# Minibinder mutations at a loop site of an Appr-1-p processing protein

A loop tryptophan stood out at the binding site on this Appr-1-p processing protein from Enterobacterales, on a surface rich in leucines. The starting binder was a helical miniprotein of 66 residues.

Target sequence: MNIVTGNLLAHDAACIVNPWNMNVFPHWLLLPAGVSRQLKKAAGPSPFRELARHGRMRPGSAVLTSGGRLNKPLIHVAGLNLLWRSTEAIVFRCTAAALALADSQGFASMAMPLIGAGTGGLSAEQSLRAIRAAAASTGSACNLHVVLWDGSDCP

Starting binder: MPPIAELVREYIEEKGRDQNGLMKLVIDAARRRGLSDAQIAATTEKKMGSSIFDLADALQELADAQ

The two are predicted to dock like this:
């Protein structure tokens, strides 16, 4: 596991993690926000149409889709519960589920933001603690890159 | 207090249809009306796949019944 500061969408990795919710509303009824909005802008709508067909996601679960115009797969994790909150347990399960999917697909690397921070109510330290614990426990062959936003304004 | 659906309508007019903002608004409005987290979560689960207005109306009805 490596921690870097930078742009998640530009990071050199085989797949990108989308910090999602329980798939409560389809993307055409309510728009993605934050990282998910940037992913939809870059990838186009097709990964989110694939995601909508999956239906309900349990907190901590993960779903694989294409990446559309990004030309690399996306792994969507249910990082928020029905109250739009997260926990370290949810972040742990999201990270483990995403790494299991990456392993099943043979992805050598995965770029991931902090899960559950901000909207989900966790501090960066709480999110990262859970991510480290999951990465240490899984024995995954996938190189996890946690991409921290550096505090600069997003365009 | 205005109905939750009116708060949703005003938010959409001013800020658009972003999921995180609207869900935080609706949940906060439900809490201000005395609904518990368990009531809010159960209603959100029941209204998965429907519109944000359907969720707002369901929470309003539950709050009014208390």
């Amino acid at each position: 596991m490596n921690i870097v500061t930078g742009n998640l969408l530009a990071h050199d990795a085989a797949c990108i993690v989308n910090p999602w919710n329980m798939n409560v509303f389809p993307h055409w009824l309510l728009l993605p926000a934050g990282v998910s909005r940037q992913l939809k802008k870059a990838a186009g709508p097709s990964p989110f149409r694939e995601l909508a067909r999956h239906g309900r996601m349990r907190p901590g679960s993960a779903v694989l889709t294409s990446g559309g115009r990004l030309n690399k797969p996306l792994i969507h994790v249910a990082g928020l519960n029905l109250l739009w909150r997260s926990t370290e347990a949810i972040v742990f399960r999201c990270t483990a589920a995403a790494l299991a999917l990456a392993d099943s697909q043979g992805f050598a690397s995965m770029a991931m933001p902090l899960i559950g921070a901000g909207t989900g109510g966790l501090s960066a330290e709480q999110s990262l603690r859970a991510i480290r614990a999951a990465a240490a426990s899984t024995g995954s062959a996938c190189n996890l890159h946690v991409v921290l936003w550096d505090g600069s304004d997003c365009p | 207090m205005p109905p939750i659906a009116e708060l949703v309508r005003e938010y959409i007019e001013e800020k658009g249809r972003d999921q995180n903002g609207l869900m935080k608004l609706v949940i906060d409005a439900a809490r201000r009306r005395g609904l518990s987290d368990a009531q809010i979560a159960a209603t959100t689960e029941k209204k998965m796949g429907s519109s944000i207005f359907d969720l707002a109306d369901a929470l309003q009805e539950l709050a009014d019944a208390q």

All structures and binding outcomes here were computed predictions, and none was measured. Each mutant was built on the best design so far and compared with it. Mutations always refer to the binder.

## 1. Q19A/E61R

Binder Gln19 hydrogen-bonded to target Asn21 and the Leu30 backbone, and paired its own backbone with that of Leu31. Binder Glu61 had no lasting contact. The mutant ranked about the same, so the starting design stayed. Ala19 lost the side-chain bonds but kept the backbone one, while binder Leu22 and Leu55 reached target Leu30 and Phe25, perhaps compensating.

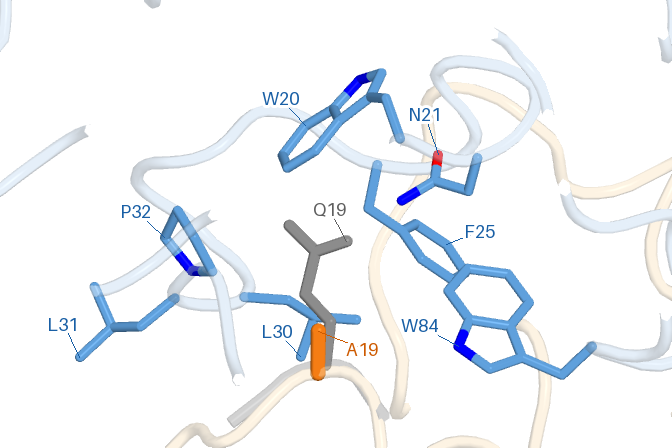
Q19A (old side chain gray, new one orange) is shown among blue target residues including Asn21, Leu30 and Leu31. Here and below, any dashes link polar atoms that lie close in one sampled model; a bond that most other predictions lack is treated as absent in the text.

## 2. G49M/S50Y/I52W

Binder Gly49 shared a backbone hydrogen bond with target Val24, Ser50 grazed target Phe25 and Leu29, and Ile52 rested on target Phe25 and Leu30. The predicted effect was strongly negative. No reliable binding position emerged. Three bulkier side chains may have crowded this target loop, though their effects could not be separated.

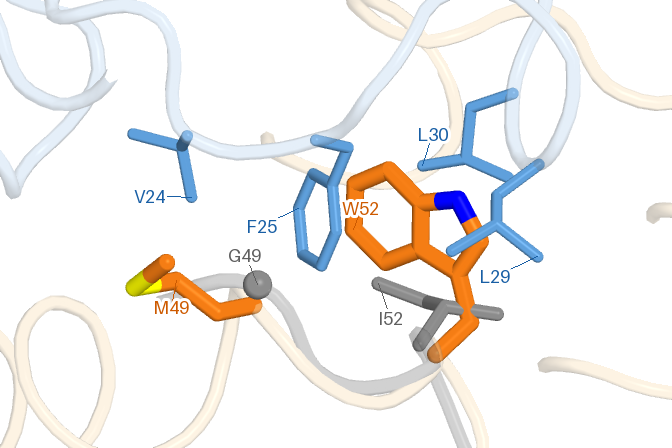
G49M and I52W are overlaid on the earlier pose beside target Val24, Phe25, Leu29 and Leu30.

## 3. Q19W

Tryptophan replaced the glutamine that bonded to target Asn21 and lay against Leu30 and Leu31. The modelled interaction became much weaker. Trp19 kept the backbone bond and touched target Trp20, Asn21, Phe25, Leu30 and Trp84, without side-chain hydrogen bonds. Since alanine had been tolerated without those bonds, excess bulk seemed the likelier cause.

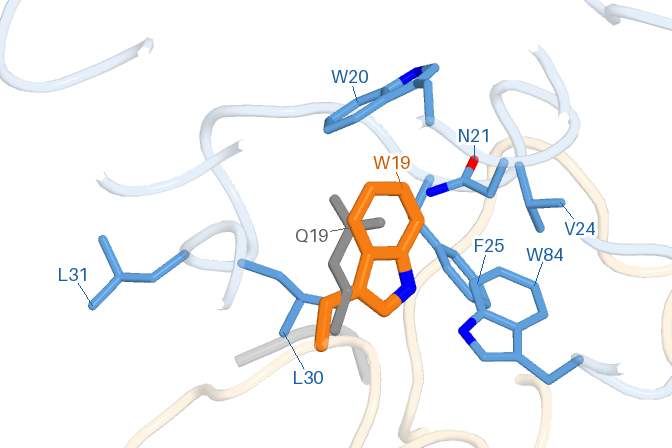
Q19W is shown with target Trp20, Asn21, Phe25, Leu30 and Trp84.

## 4. T44I

Thr44, in the binder's third helix, leaned on target Leu82. This mutant ranked better and became the best design so far. Ile44 met the same leucine, and binder Asp18 gained contact with target Ala33. Trading a hydroxyl for hydrocarbon probably suited Leu82, whose side chain offered no hydrogen-bond partner.

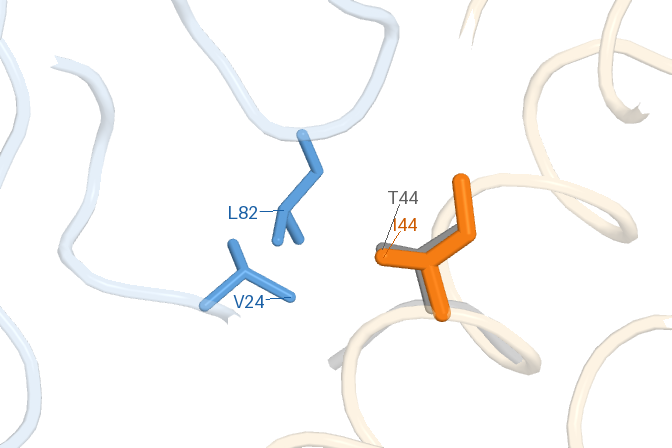
T44I is shown near target Val24 and Leu82.

## 5. K24R/D37R

Binder Lys24 hydrogen-bonded to the backbone of target Thr119, close to Arg85, while binder Asp37 touched target Leu83. By the model, the mutant was less likely to bind. Arg24 bonded to the Leu83 backbone instead, Arg37 still touched Leu83, and binder Asn20 lost its bond to Thr119. That loss, or the extra positive charge toward Arg85, could have been responsible.

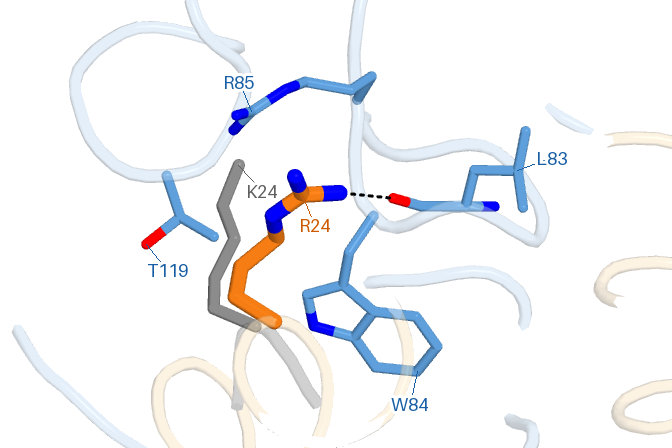
K24R is shown with target Leu83, Trp84, Arg85 and Thr119.

## 6. M23F/D37E

Met23, in the binder's second helix, lay against target Phe25 and Trp84, and Asp37 against target Leu83. The pair ranked far worse. Phe23 also reached target Val24 and Leu30, and Glu37 stayed on Leu83, but binder Gln19 lost its bonds to the Phe25 and Leu30 backbones. The rigid ring may have displaced Gln19, although D37E could also have contributed.

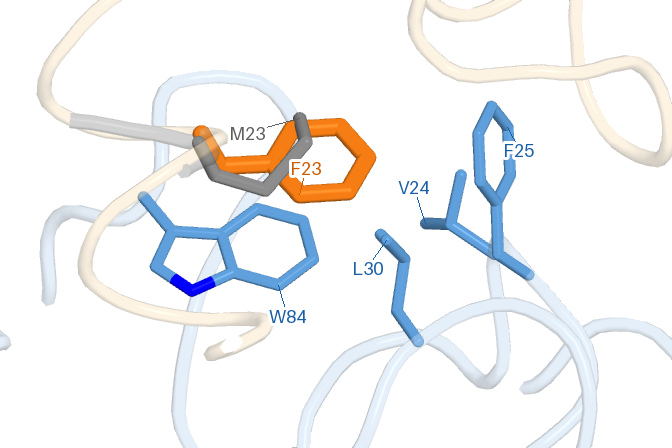
M23F is shown among target Val24, Phe25, Leu30 and Trp84.

## 7. D37L

Binder Asp37, beside target Leu83, was changed alone. A much weaker binder was expected. Leu37 still touched Leu83, and only the contact of binder Asp18 with target Ala33 disappeared, so the contacts did not explain the drop. Possibly the aspartate stabilized the start of its helix, where negative charge is generally favorable.

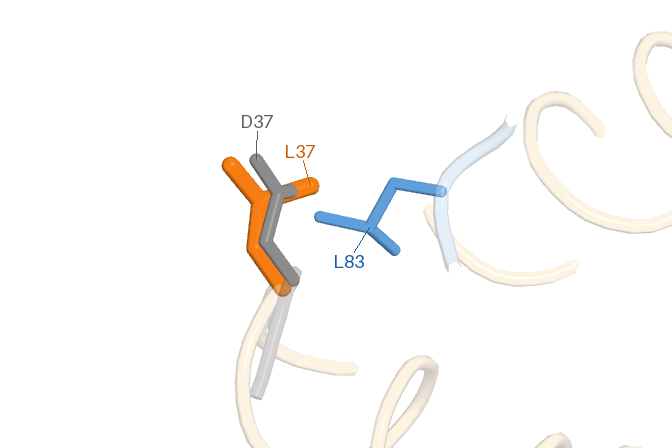
D37L is shown beside target Leu83.

## 8. I40V/E45W/S51L

Binder Ile40 sat against target Leu83, Glu45 formed a salt bridge with target Arg56 and touched Leu82, and Ser51 brushed target Phe25. The mutant ranked far worse and could not be placed with confidence. Removing the acid opposite Arg56 was a plausible cause, though the other mutations may have added to it.

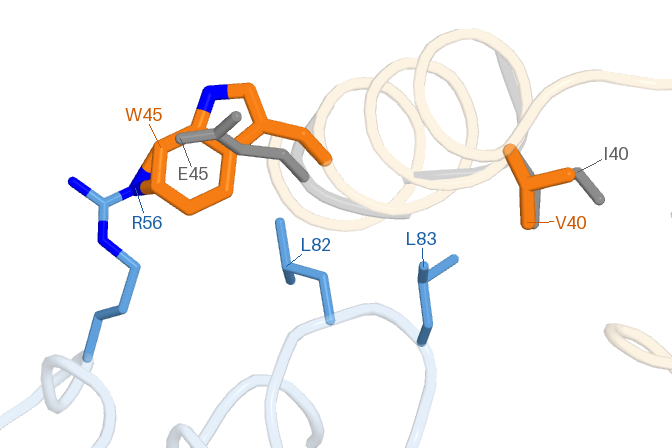
E45W and I40V are shown with target Arg56, Leu82 and Leu83.

## 9. D18I/Q19E

Binder Asp18 touched target Ala33, while Gln19 bonded to target Asn21 and the backbones of Phe25, Leu30 and Leu31. The modelled interaction weakened sharply. Glu19 merely touched Leu31, whose backbone now paired with Ile18 instead of binder residues 17 and 19. The loop had apparently slipped, perhaps because glutamate brought a charge and lacked glutamine's side-chain hydrogen-bond donor, or because isoleucine was drawn to Leu30.

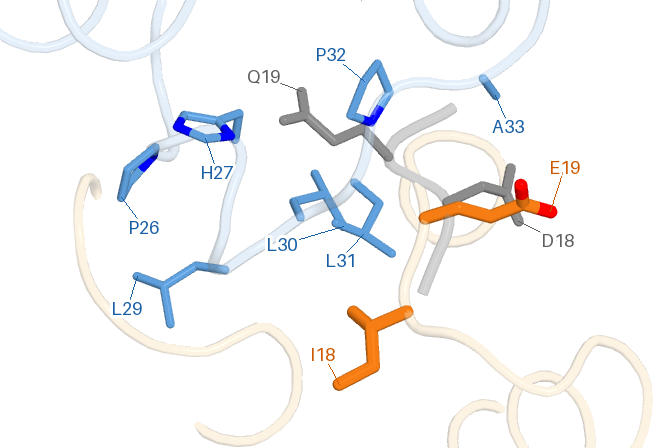
Q19E and D18I are shown along target Leu29, Leu30, Leu31, Pro32 and Ala33.

## 10. K24E/E45D/G49A

Binder Lys24 bonded to the target Thr119 backbone, Glu45 paired with target Arg56, and Gly49 bonded to target Val24. The predicted effect was negative. Asp45 kept the salt bridge and Ala49 the backbone bond, but Glu24 hardly reached Thr119. Losing that bond, or the flexibility of glycine, may have been the cost.

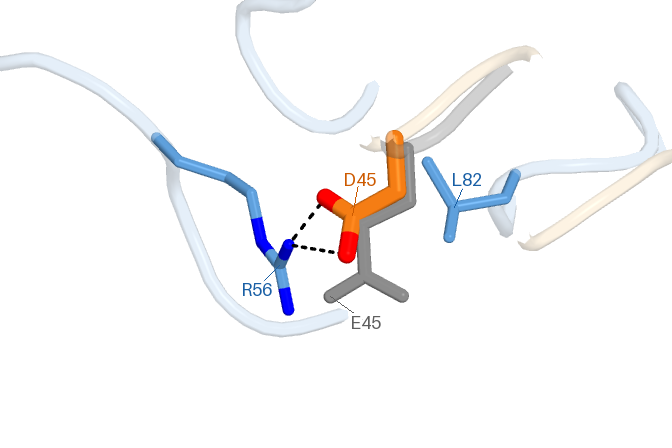
E45D is shown with target Arg56 and Leu82.

## 11. D18Q/M48E/I52N

Binder Asp18 contacted target Ala33, Met48 lay on target Val24 and Arg56, and Ile52 on target Leu30. The model made binding much less likely and gave no dependable arrangement of the complex. Putting polar groups at positions 48 and 52 probably deprived the target's greasy loop of suitable partners.

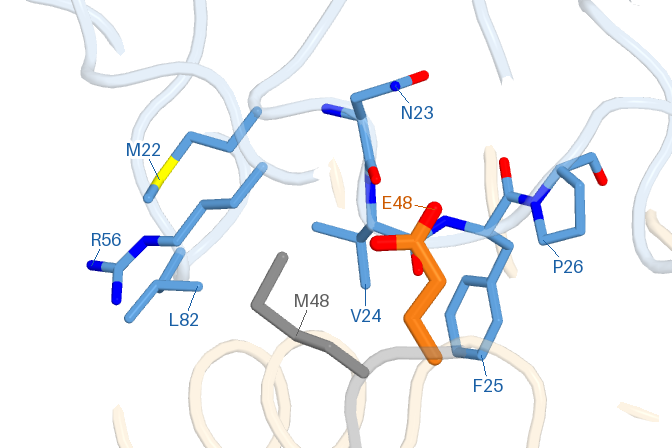
M48E is overlaid on the earlier pose near target Met22, Val24, Arg56 and Leu82.

## 12. K24R/D37Q/A41G

Binder Lys24 bonded to target Thr119, Asp37 touched target Leu83, and Ala41 nestled against both Leu82 and Leu83. This combination ranked far worse. Arg24 again turned to the Leu83 backbone, and binder Asn20 again lost its Thr119 bond. Gln37 kept its contact, while Gly41 scarcely reached either leucine. Glycine may also have loosened the helix, but no mutation could be singled out.

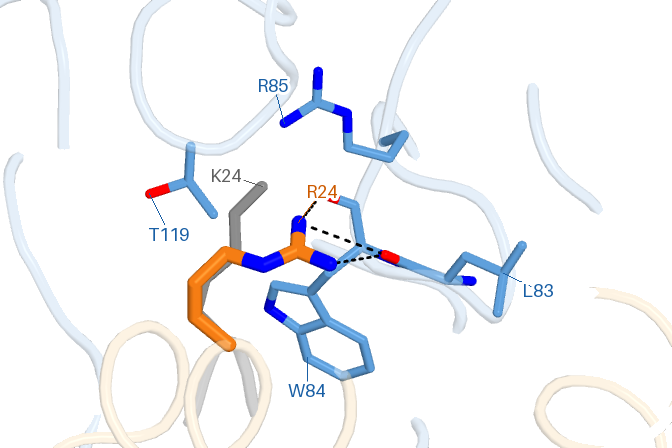
K24R is shown beside target Leu83, Trp84, Arg85 and Thr119.

## 13. N20D/A41E/M48F

Binder Asn20 hydrogen-bonded to target Trp84 and Thr119, Ala41 touched target Leu82 and Leu83, and Met48 touched target Val24 and Arg56. The modelled interaction got stronger, and all three mutations were carried forward with T44I.

Asp20 kept both bonds and Glu41 both leucine contacts, while Phe48 extended to target Met22, Asn23 and Leu82. The ring probably filled the space between target loops more fully, and a carboxylate may have been a better hydrogen-bond acceptor. Neither change was tested alone.

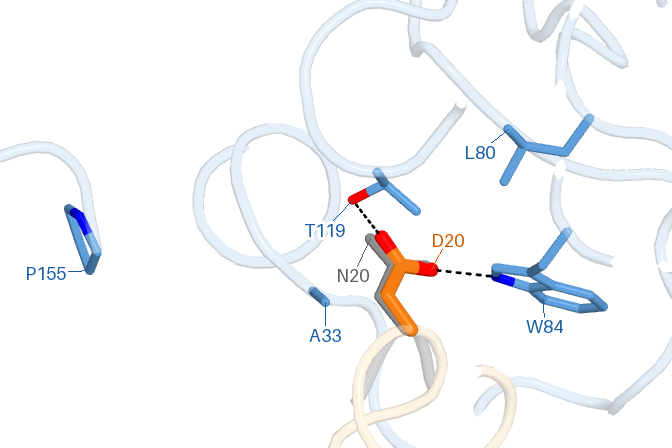
N20D is shown with target Ala33, Trp84 and Thr119.

## 14. I44F/E45R

Binder Ile44 and Glu45 both touched target Leu82, and Glu45 held the salt bridge to target Arg56. The mutant was expected to bind much more weakly. Both new residues still reached Leu82, but Arg45 set a positive charge beside Arg56, and binder Phe48 lost target Met22. Repulsion was the likeliest reason, possibly compounded by crowding from Phe44.

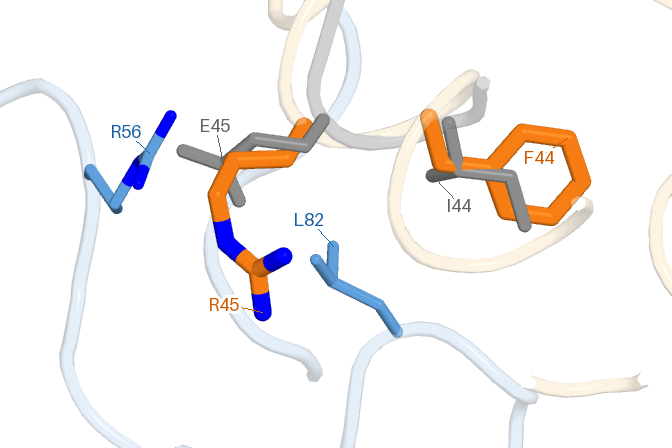
E45R and I44F are shown with target Arg56 and Leu82.

## 15. D18E/E41D/E45P

Binder Asp18 only skimmed target Leu31 and Ala33, Glu41 lay across target Leu82 and Leu83, and Glu45 paired with target Arg56. The predicted effect was large and negative, with no trustworthy placement of the binder. Proline removed the acid and, lacking a backbone NH, probably disturbed the third helix too.

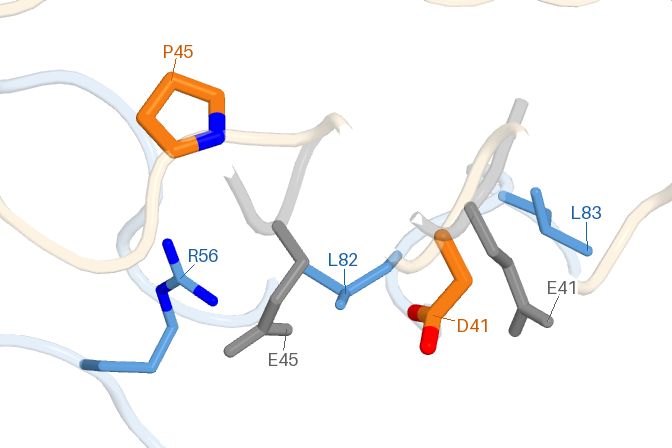
E41D and E45P are shown with target Arg56, Leu82 and Leu83.

## 16. P2K/R17Y/F48M

Binder Pro2 made no persistent contact, Arg17 shared a backbone bond with target Leu31, and Phe48 spanned target Met22, Asn23, Val24, Arg56 and Leu82. The mutant ranked far worse. Lys2 stayed off the interface and Tyr17 kept the backbone bond, but Met48 reached only Val24 and Arg56. This fitted a role for the aromatic ring, without excluding the other mutations as causes.

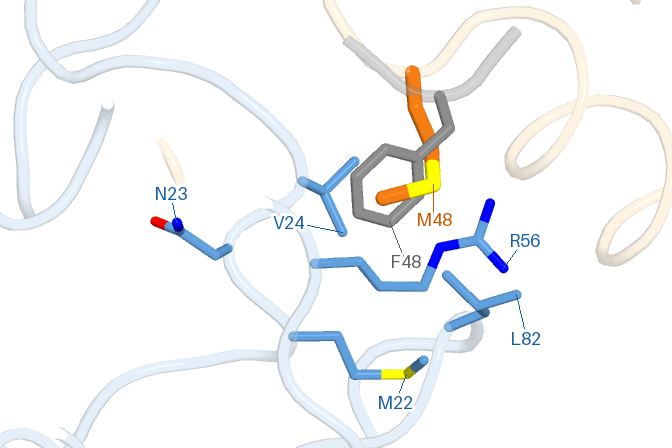
F48M is shown among target Met22, Asn23, Val24, Arg56 and Leu82.

## 17. E45D/S51E

Binder Glu45 bridged to target Arg56 and touched Leu82, while Ser51 lightly brushed target Phe25 and Leu29. By the model, this mutant was more likely to bind, and it became the best design so far. Asp45 preserved both contacts, Glu51 settled against Leu29, and binder Arg17 gained target Leu30.

The longer side chain at 51 may have extended the interface, or the shorter acid may have held the salt bridge with less freedom to lose. E45D had also appeared in mutant 10, which ranked worse, so its own contribution remained uncertain.

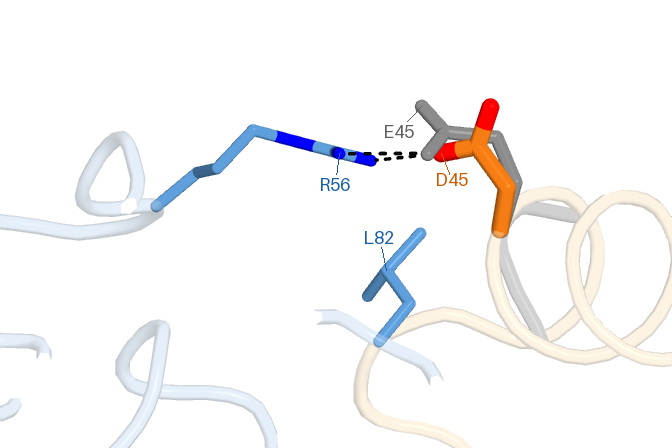
E45D is shown beside target Arg56 and Leu82.

## 18. Q19P

Binder Gln19 bonded to target Asn21 and Leu30 through its side chain, and to Leu31 through its backbone. The modelled interaction got weaker. Pro19 touched target Leu30 and Pro32 but made none of those bonds, and binder Leu22 and Ile52 left Leu30. Because the tolerated alanine had kept the backbone bond, proline's missing NH was the likely problem.

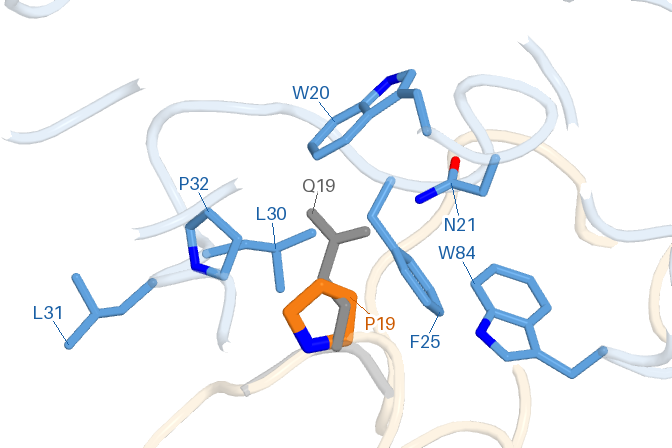
Q19P is shown with target Asn21, Leu30, Leu31 and Pro32.

## 19. D20K

Binder Asp20 hydrogen-bonded to target Trp84 and Thr119 and touched Ala33. With lysine there, the design ranked far worse and had no convincing bound position. Asparagine and aspartate could both accept a hydrogen bond from the tryptophan NH, whereas lysine's charged amine could not, and its side chain was probably too long as well.

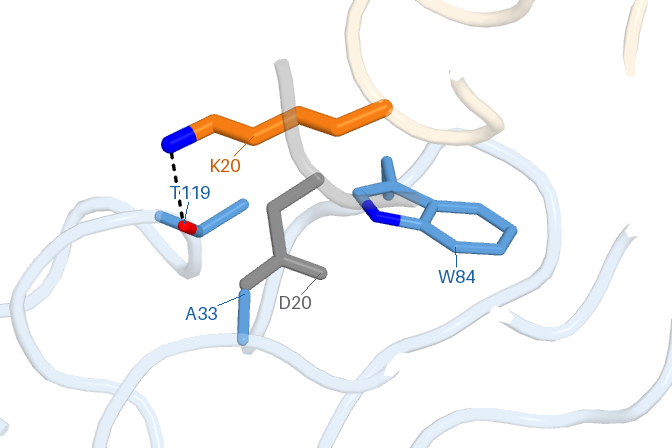
D20K is shown with target Ala33, Trp84 and Thr119.

## The best design

Mutant 17 was the best overall, carrying N20D/A41E/T44I/E45D/M48F/S51E. It ranked far better than the starting binder, and its interface was predicted with confidence.

Final binder: MPPIAELVREYIEEKGRDQDGLMKLVIDAARRRGLSDAQIEATIDKKFGSEIFDLADALQELADAQ

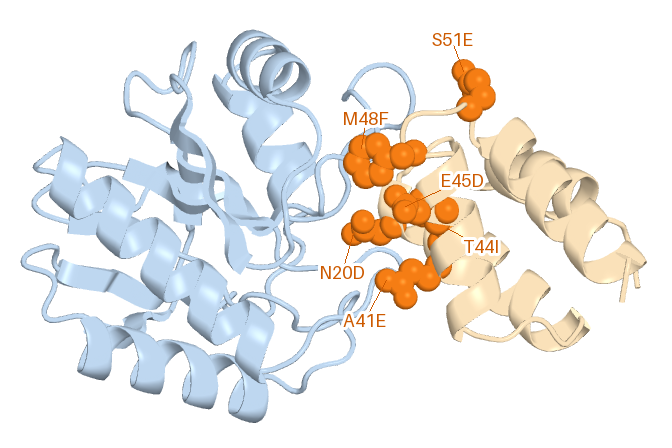
The final complex is shown with the target pale blue, the binder pale orange and the side chains that differ from the start as orange spheres.

## What the predictions favored

The predictions favored nonpolar side chains against the target's greasy loops. Binder Ile44 on target Leu82 was the only improvement isolated by a single mutation. Binder Phe48 reached from target Met22 and Val24 to Leu82. In the final design, binder Met23 covered target Phe25 and Trp84, binder Ile27 and Ile40 met target Leu83, and binder Leu22 and Ile52 met target Leu30.

They also favored well-placed polar groups: a short acceptor at binder position 20 for target Trp84 and Thr119, an acid at 45 for target Arg56, and aspartate at 37, where leucine fared badly despite its nonpolar neighbor. Lysine at 24 and glutamate at 51 had support only from combined mutations. Backbone bonds tied binder positions 17 and 19 to target Leu31, and Gly49 to target Val24, with position 19 accepting glutamine or alanine.

The clearest things to avoid were tryptophan or proline at 19, lysine at 20 and leucine at 37. Combined mutants also argued against losing the acid at 45 and against polar replacements at 48 and 52. Touching more of the target did not by itself improve predicted binding, as Trp19 showed.